# Reading a Binder Interface on a DUF218 Domain, One Mutation at a Time

The surface covered by this binder is dominated by one target helix with a greasy, aromatic face. Beside it lie several charged loops and an arginine-rich patch. A good partner therefore has to do two jobs at once: bury oily side chains against the helix and satisfy the charges around it. The target is a DUF218 domain-containing protein from Myxococcota, and the binder is a 63-residue minibinder.

Everything here, shapes and binding effects alike, was computed rather than measured, and it may be wrong.

Target sequence: MFGWVTGCAHTMNLPPPSEAEAIVVLGNRPPVDESGQVRPELRARVEAGVQAYRRGLAPLMVMTGGPAPSGHVEAEVMKALAVELGVPASAIRVEGRSRDTIENARFTVELLCDGRPEPCRPSVIVVSTRHHLERAQRLFECAGAHVQLVPSALEVTGAHRMREGFVRLYYGFVDSCERARTAHSPEPTP

Starting binder: MLPFRPTDDPDFVRLLEPMVRAFAEAGDAEGEARARALLNGEAPDPEETMRRLWPKFRDFLAQ

In silico complex, binder last:
Amino acid sequence: MFGWVTGCAHTMNLPPPSEAEAIVVLGNRPPVDESGQVRPELRARVEAGVQAYRRGLAPLMVMTGGPAPSGHVEAEVMKALAVELGVPASAIRVEGRSRDTIENARFTVELLCDGRPEPCRPSVIVVSTRHHLERAQRLFECAGAHVQLVPSALEVTGAHRMREGFVRLYYGFVDSCERARTAHSPEPTP
Amino acid sequence: MLPFRPTDDPDFVRLLEPMVRAFAEAGDAEGEARARALLNGEAPDPEETMRRLWPKFRDFLAQ
């Protein structure tokens, strides 16, 4: 184990991840810029997921994110980039119908549990931008997953944190965890 | 540093839609214009626009 791996974990104040069943990379809109290049935030997420894959942290990657207004499917853009970065296409699954983070969580857990006997509680490493990680963790746990987190490398601005404040407040209003539940969600405790 | 685009998060887009409608129904033209500008990607200064909307958003949810 070389020191730069532990350095990444220390700078994020997150525990270093251990092996999981899948690395799940969350999409971001728009997936490409006006020149057709993958936007920096989405690229950073995919790169962090590919790095976790190269470390052997999971045999499978799931790209999750549906159609953007441009007509691109976020998960397909992410898969194409991961293949370009050297991940075999056979190691990548696409969840390309989700419209928000609640659906990212639900549809990914349903995909990972398809055809498996109950109980199915998939272990996942969720990859996203730093400001989204706590929200993503909660929703994937609500959907029935065991979650570890890996942040993308790019730092966020105060504007990103302000937007997250709006979304977090709204999520409390709309009971987002209940909306994220699947057949695989843990039973509520009495 | 990540470039900031307010509509990069589809959850943010989804919360803006009912805000636009609520501001229009209440006759709050400033709130409607600012929320619509964020939703349509037309806000020239999105951080300032969000800062102006924050108290109205809190009031919207409290009702």

In the starting model, binder helices 1 and 3 lay on the target's F166, V167, L169, Y170 and F173. The binder's W54 and F57 supplied much of the aromatic surface. Ahead of helix 1, a loop carried F4 to the target's A159, H160 and R163, while D8, D9 and D11 faced a polar region that included R39, T101 and R135. Each step below changed the best design so far, called the incumbent.

## The helical core and its polar edge

Step 1 was L15→F, in helix 1, and it was predicted to weaken binding. L15 had packed on the target's F166, V167 and Y170. The phenylalanine kept F166 and Y170 but lost V167, so the bulkier ring probably suited this spot less well. The incumbent stayed as it was.

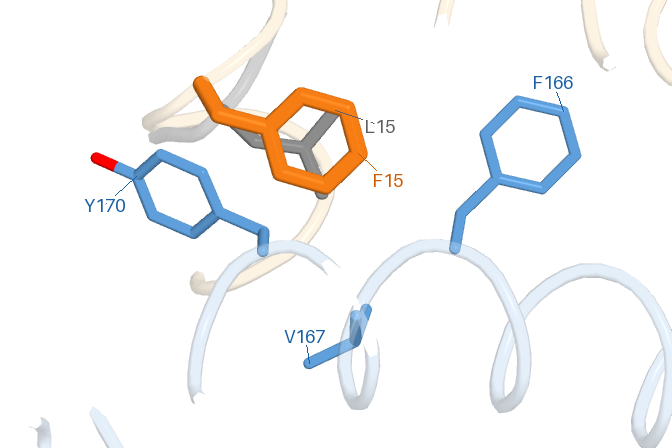
The L15→F mutation beside target residues F166, V167 and Y170, with the old side chain in gray, the new one in orange and the target in blue. Each close-up shows one of several predicted models, with close polar atoms joined by dashes; the text goes by what most predictions agree on, which may be fewer bonds.

Step 2 tried F12→I, one helical turn earlier, and binding was predicted to weaken greatly. F12 had packed on the target's R163, F166 and V167. The isoleucine variant could not be placed reliably on the target, so its contacts can't be compared. Losing an aromatic ring next to F166 is a plausible cause. F12 was retained.

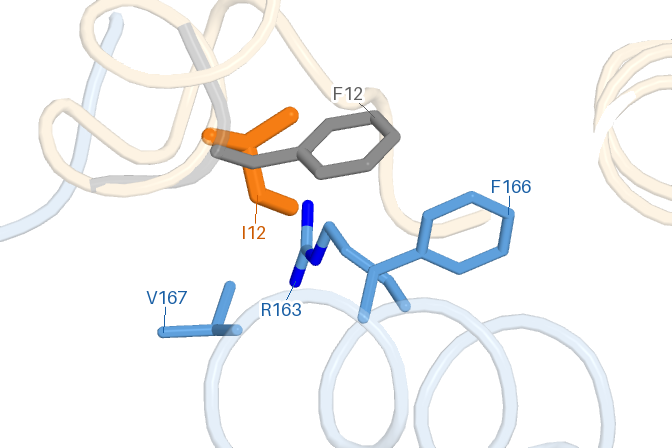
The F12→I mutation, laid onto the earlier pose, near target residues R163, F166 and V167.

Step 3 moved to helix 3 with M50→Q, which was also predicted to weaken binding by a large margin. M50 had rested on the target's A159, M162, R163 and F166. Glutamine is similar in length but polar, and probably pays a cost for being buried among such neighbors. The model gave no dependable placement for this variant, and the incumbent was unchanged.

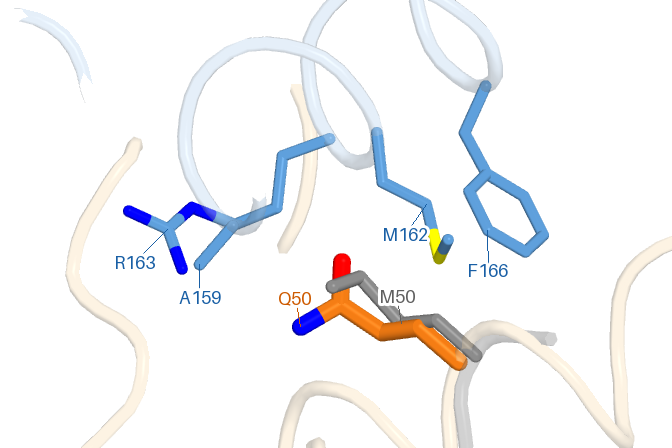
The M50→Q mutation near target residues A159, M162, R163 and F166.

Step 4, D11→V in helix 1, was predicted to weaken binding severely. D11 had formed a salt bridge with the target's R135 and hydrogen bonds to T101 and Y171, while also sitting near the like-charged D100. Valine cannot replace the charge or the hydrogen bonds, which likely outweighed any relief from D100. Its pose was too uncertain to read, and D11 remained.

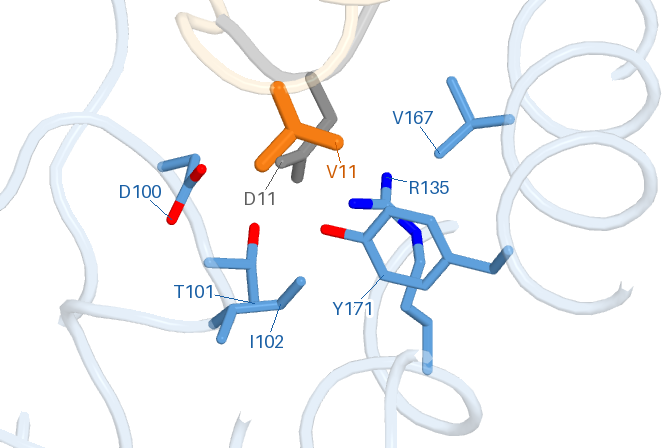
The D11→V mutation, laid onto the earlier pose, near target residues D100, T101, I102, R135, V167 and Y171.

## The N-terminal loop and the arginine patch

Step 5 replaced the first residue, M1→P, and was predicted to strengthen binding. M1 had packed on the target's T157, whereas P1 made no lasting contact at all. The contacts therefore don't explain the gain. P1 was carried forward in a new incumbent.

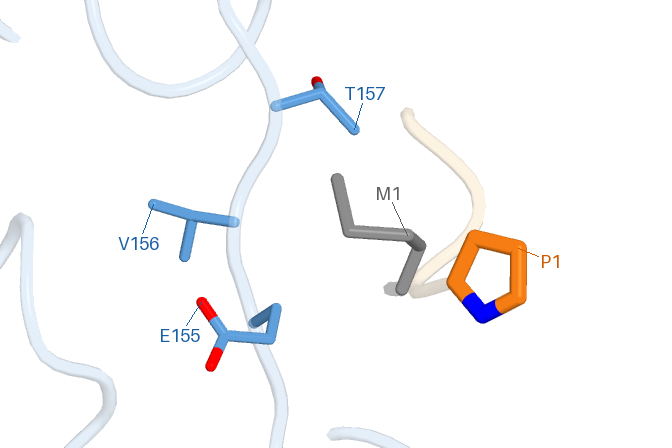
The M1→P mutation at the binder's N-terminus, near target residues E155, V156 and T157.

Step 6 was D9→S, in the loop before helix 1, and the prediction was a large loss of binding. D9 had bridged to the target's R135 and packed on R163, despite having the acidic E164 nearby. Serine is smaller and uncharged, so it probably left R135 without its partner. No trustworthy pose emerged, and D9 was kept.

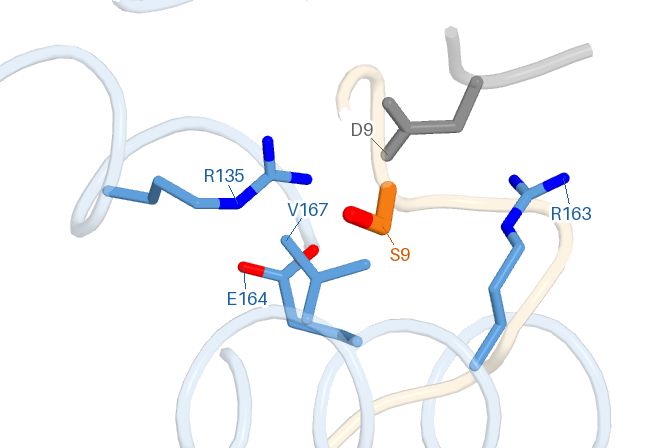
The D9→S mutation, laid onto the earlier pose, near target residues R135, R163, E164 and V167.

Step 7 changed F4→Y in the same loop and was expected to weaken binding greatly. F4 had packed on the target's A159, H160 and R163. Tyrosine keeps the ring and adds a hydroxyl, which may have been poorly accommodated here. The variant's position was uncertain, so that remains a guess. F4 stayed.

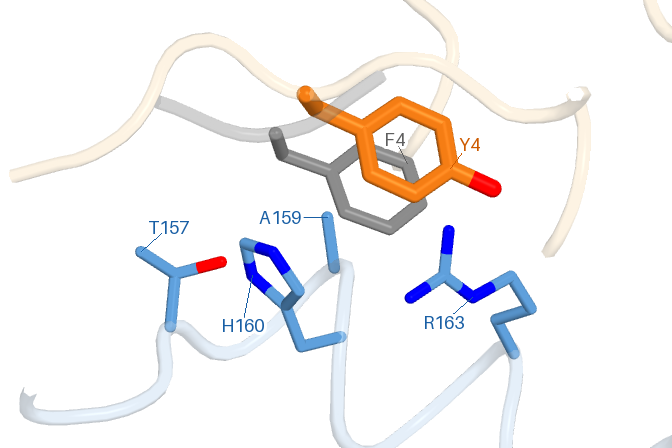
The F4→Y mutation near target residues T157, A159, H160 and R163.

## Helix 1 and the far end of helix 3

Step 8 returned to L15→F, now in the P1 background, and binding was predicted to weaken greatly. As before, the ring held F166 and Y170 on the target but gave up V167. This time the neighboring D11 also lost its packing on V167, which is consistent with a looser fit around that valine. L15 was kept.

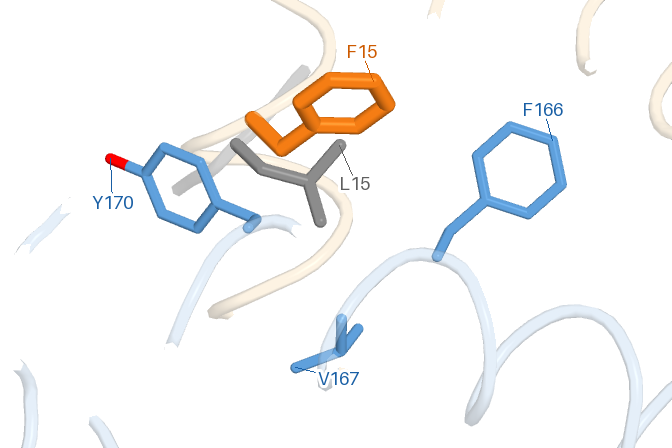
The L15→F mutation in the P1 background, near target residues F166, V167 and Y170.

Step 9 tested D11→G, and it too was predicted to weaken binding by a wide margin. Glycine has no side chain to supply the salt bridge to the target's R135 or the hydrogen bonds to T101 and Y171. That absence is the likely problem, though the variant had no reliable pose to confirm it. The incumbent kept D11.

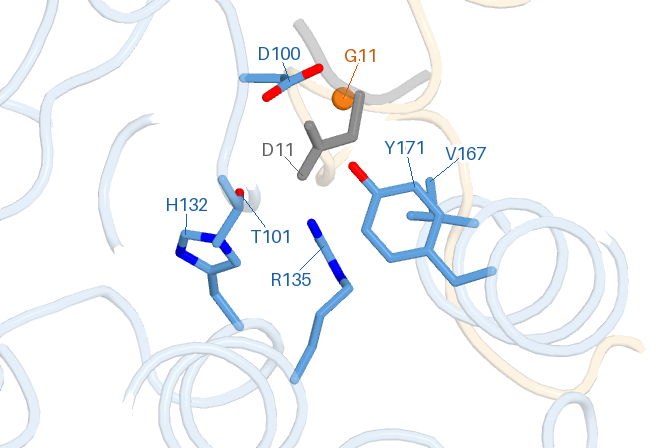
The D11→G mutation, laid onto the earlier pose, near target residues D100, T101, H132, R135, V167 and Y171.

Step 10 went to the end of helix 3 with L61→M, and predicted binding was about the same. Leucine and methionine both packed on the target's L169, Y170 and F173. Both are oily and of similar bulk, which fits the near tie. With no clear gain, L61 was retained.

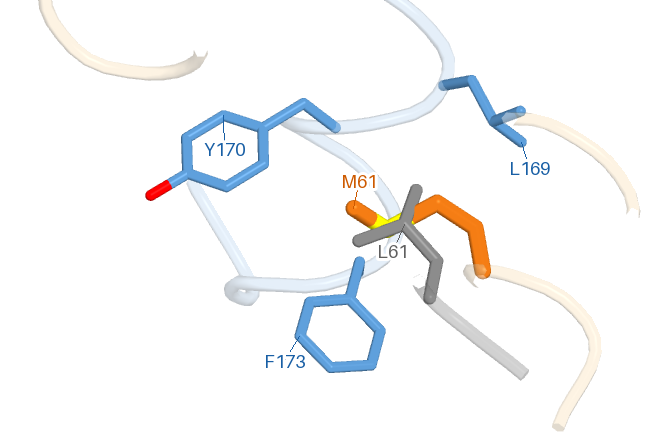
The L61→M mutation near target residues L169, Y170 and F173.

Step 11 was D9→G, and the model predicted a large weakening of binding. The aspartate's salt bridge to the target's R135 and its packing on R163 both depend on a side chain that glycine lacks. As with serine at this position, the pose was unreliable, so the loss of charge is an inference. D9 remained in place.

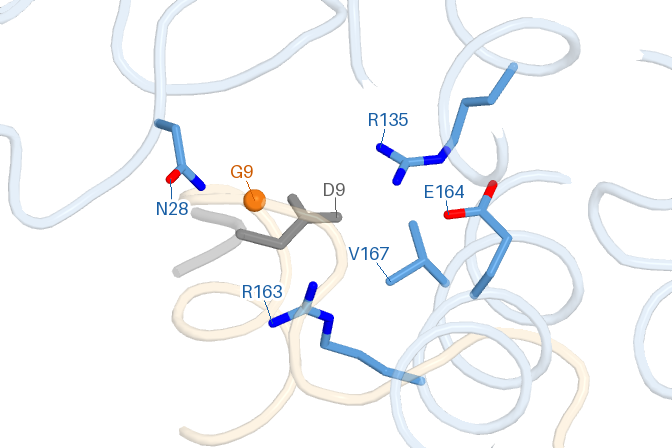
The D9→G mutation, laid onto the earlier pose, near target residues N28, R135, R163, E164 and V167.

## Charge around the loop, and two helix 1 anchors

Step 12 changed P3→E and was predicted to strengthen binding. P3 had only grazed the target's H160. E3 touched H160 and R39, both lightly, while the binder's D8 gained a salt bridge with the target's R163. Added negative charge near a basic patch may have helped. E3 joined P1 in the new incumbent.

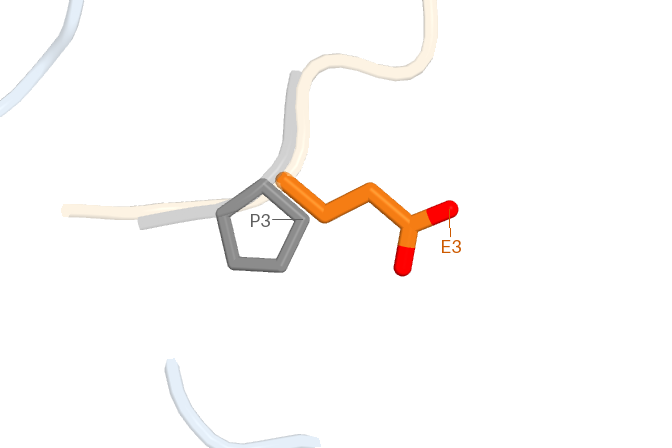
The P3→E mutation in the binder's N-terminal loop, with no target residue close enough to be drawn.

Step 13 placed L15→F in this updated design, and it was predicted to weaken binding. The phenylalanine again lost the target's V167 while holding F166 and Y170. Elsewhere, D11 no longer packed on T101, nor L61 on Y170. A larger side chain may have disturbed its surroundings as well as its own contacts. The incumbent stood.

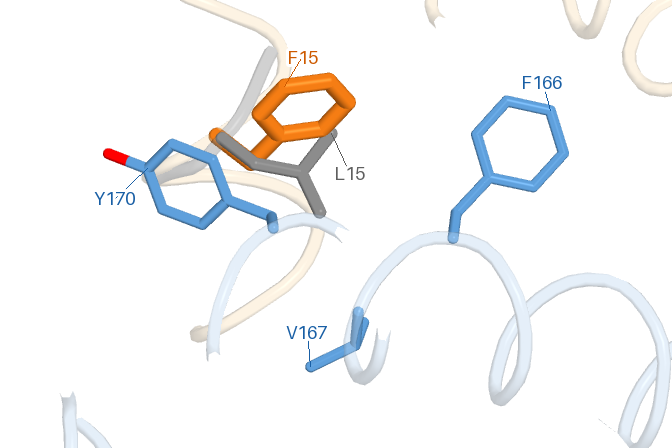
The L15→F mutation in the P1 and E3 background, near target residues F166, V167 and Y170.

Step 14, D11→N, was predicted to weaken binding greatly. Asparagine is nearly the same size as aspartate but carries no charge. It still packed on the target's V167 and Y171, yet the salt bridge to R135 and the hydrogen bonds to T101 and Y171 were gone. D8 also lost its links to N28, R29 and R163. The missing charge is the likeliest root of the loss, and D11 was kept.

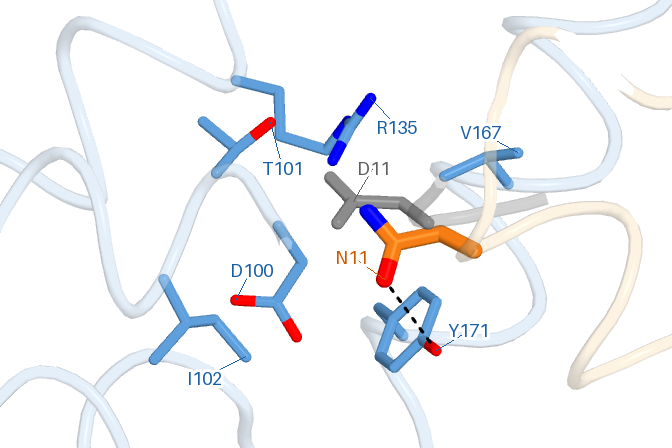
The D11→N mutation near target residues D100, T101, I102, R135, V167 and Y171.

Step 15 was F12→V, with a large predicted loss of binding. Valine is much smaller than the phenylalanine that had covered the target's R163, F166 and V167, and it has no ring. Like isoleucine here, it probably filled the space poorly, although its pose was too doubtful to inspect. F12 stayed.

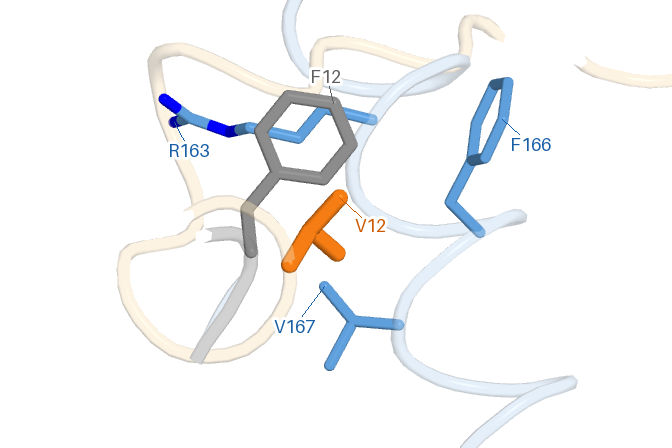
The F12→V mutation, laid onto the earlier pose, near target residues R163, F166 and V167.

## The loop's tip and the start of helix 1

Step 16 changed L2→P and was predicted to strengthen binding. L2 had packed on the target's E41, L154 and H160, while P2 packed on P40 instead. That is a smaller set of contacts, so they don't account for the improvement. P2 entered the incumbent alongside P1 and E3.

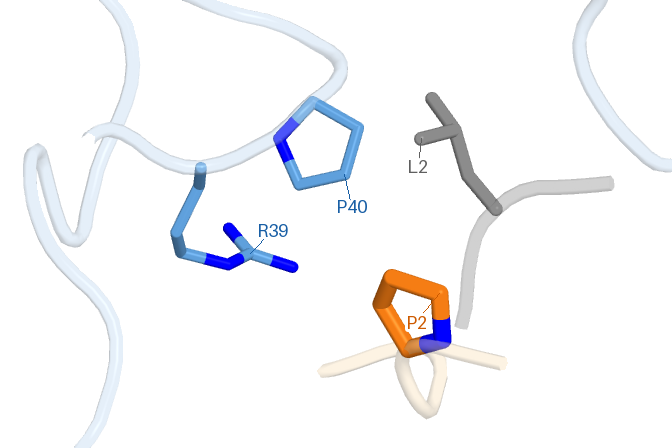
The L2→P mutation, with the old binder laid onto the new pose, near target residues R39 and P40.

Step 17 put L15→F into that design, and binding was predicted to weaken greatly. The V167 contact on the target disappeared once more, while F166 and Y170 remained. P10 gained packing on D100, but this evidently did not compensate. Leucine's smaller shape still appeared the better match, and L15 was retained.

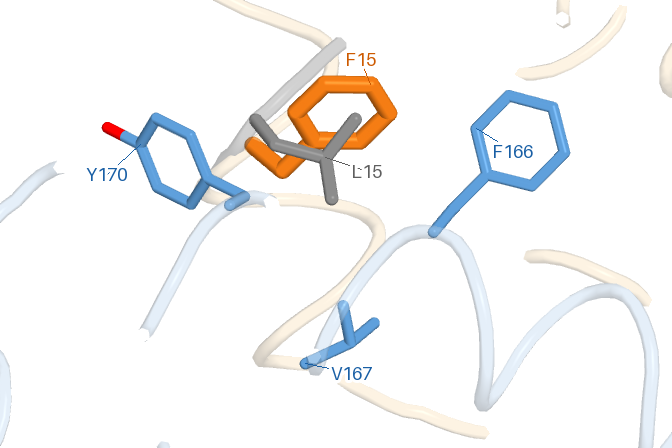
The L15→F mutation in the P1, P2 and E3 background, near target residues F166, V167 and Y170.

Step 18 was P10→A, at the start of helix 1, and it was predicted to strengthen binding. P10 had packed on the target's R29. The smaller A10 made only slight contact with R29, R99 and D100, so the visible interface offers no clear reason for the gain. A10 was carried forward.

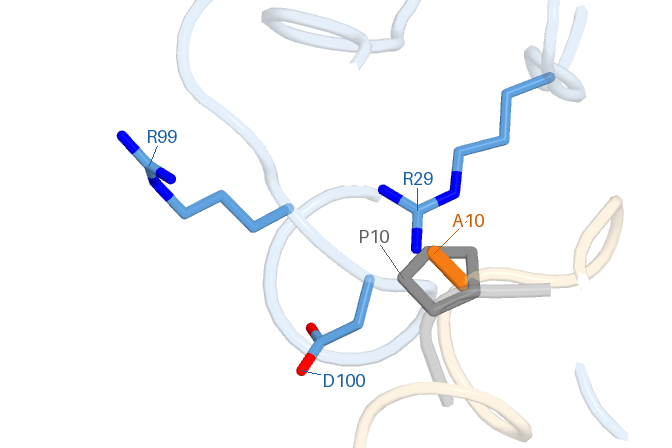
The P10→A mutation near target residues R29, R99 and D100.

That last design was the overall best, with predicted binding far stronger than the starting binder's. It carries four mutations: M1→P, L2→P, P3→E and P10→A.

Final binder: PPEFRPTDDADFVRLLEPMVRAFAEAGDAEGEARARALLNGEAPDPEETMRRLWPKFRDFLAQ

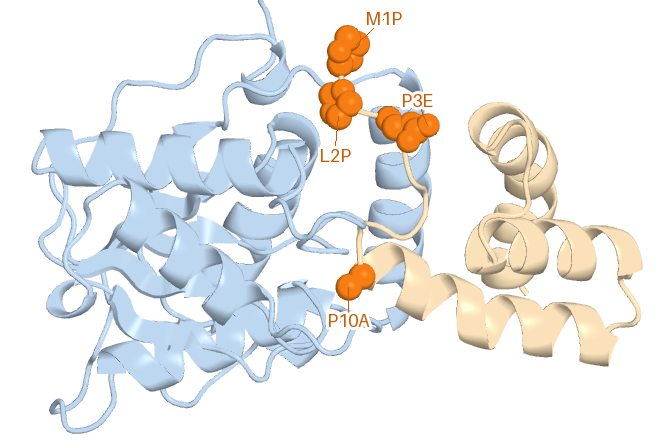
The whole final complex, with the target in pale blue, the binder in pale orange and the changed side chains as orange spheres.

## What this target wants from a binder

The predictions favor a hydrophobic core fitted closely to the target's 159–173 helix. Position 12 wants phenylalanine, since both isoleucine and valine fared far worse. Position 15 wants leucine: phenylalanine lost V167 and ranked lower in every background tried. Position 50 favors methionine over polar glutamine, while position 61 accepts leucine or methionine. At position 4, phenylalanine was preferred to tyrosine.

Around that core, negative charge matters. D9 and D11 both pair with the target's R135, and no substitute tried at either position held up. Even asparagine, so close in size to aspartate, failed to stand in at position 11. The advice is to keep both acids and avoid neutral replacements.

The edges were more forgiving. Proline at positions 1 and 2, glutamate at 3 and alanine at 10 were each predicted to help, but their direct contacts were slight or reduced. They are worth trying as observed preferences, not as proven mechanisms. More contact at the rim did not reliably mean stronger predicted binding.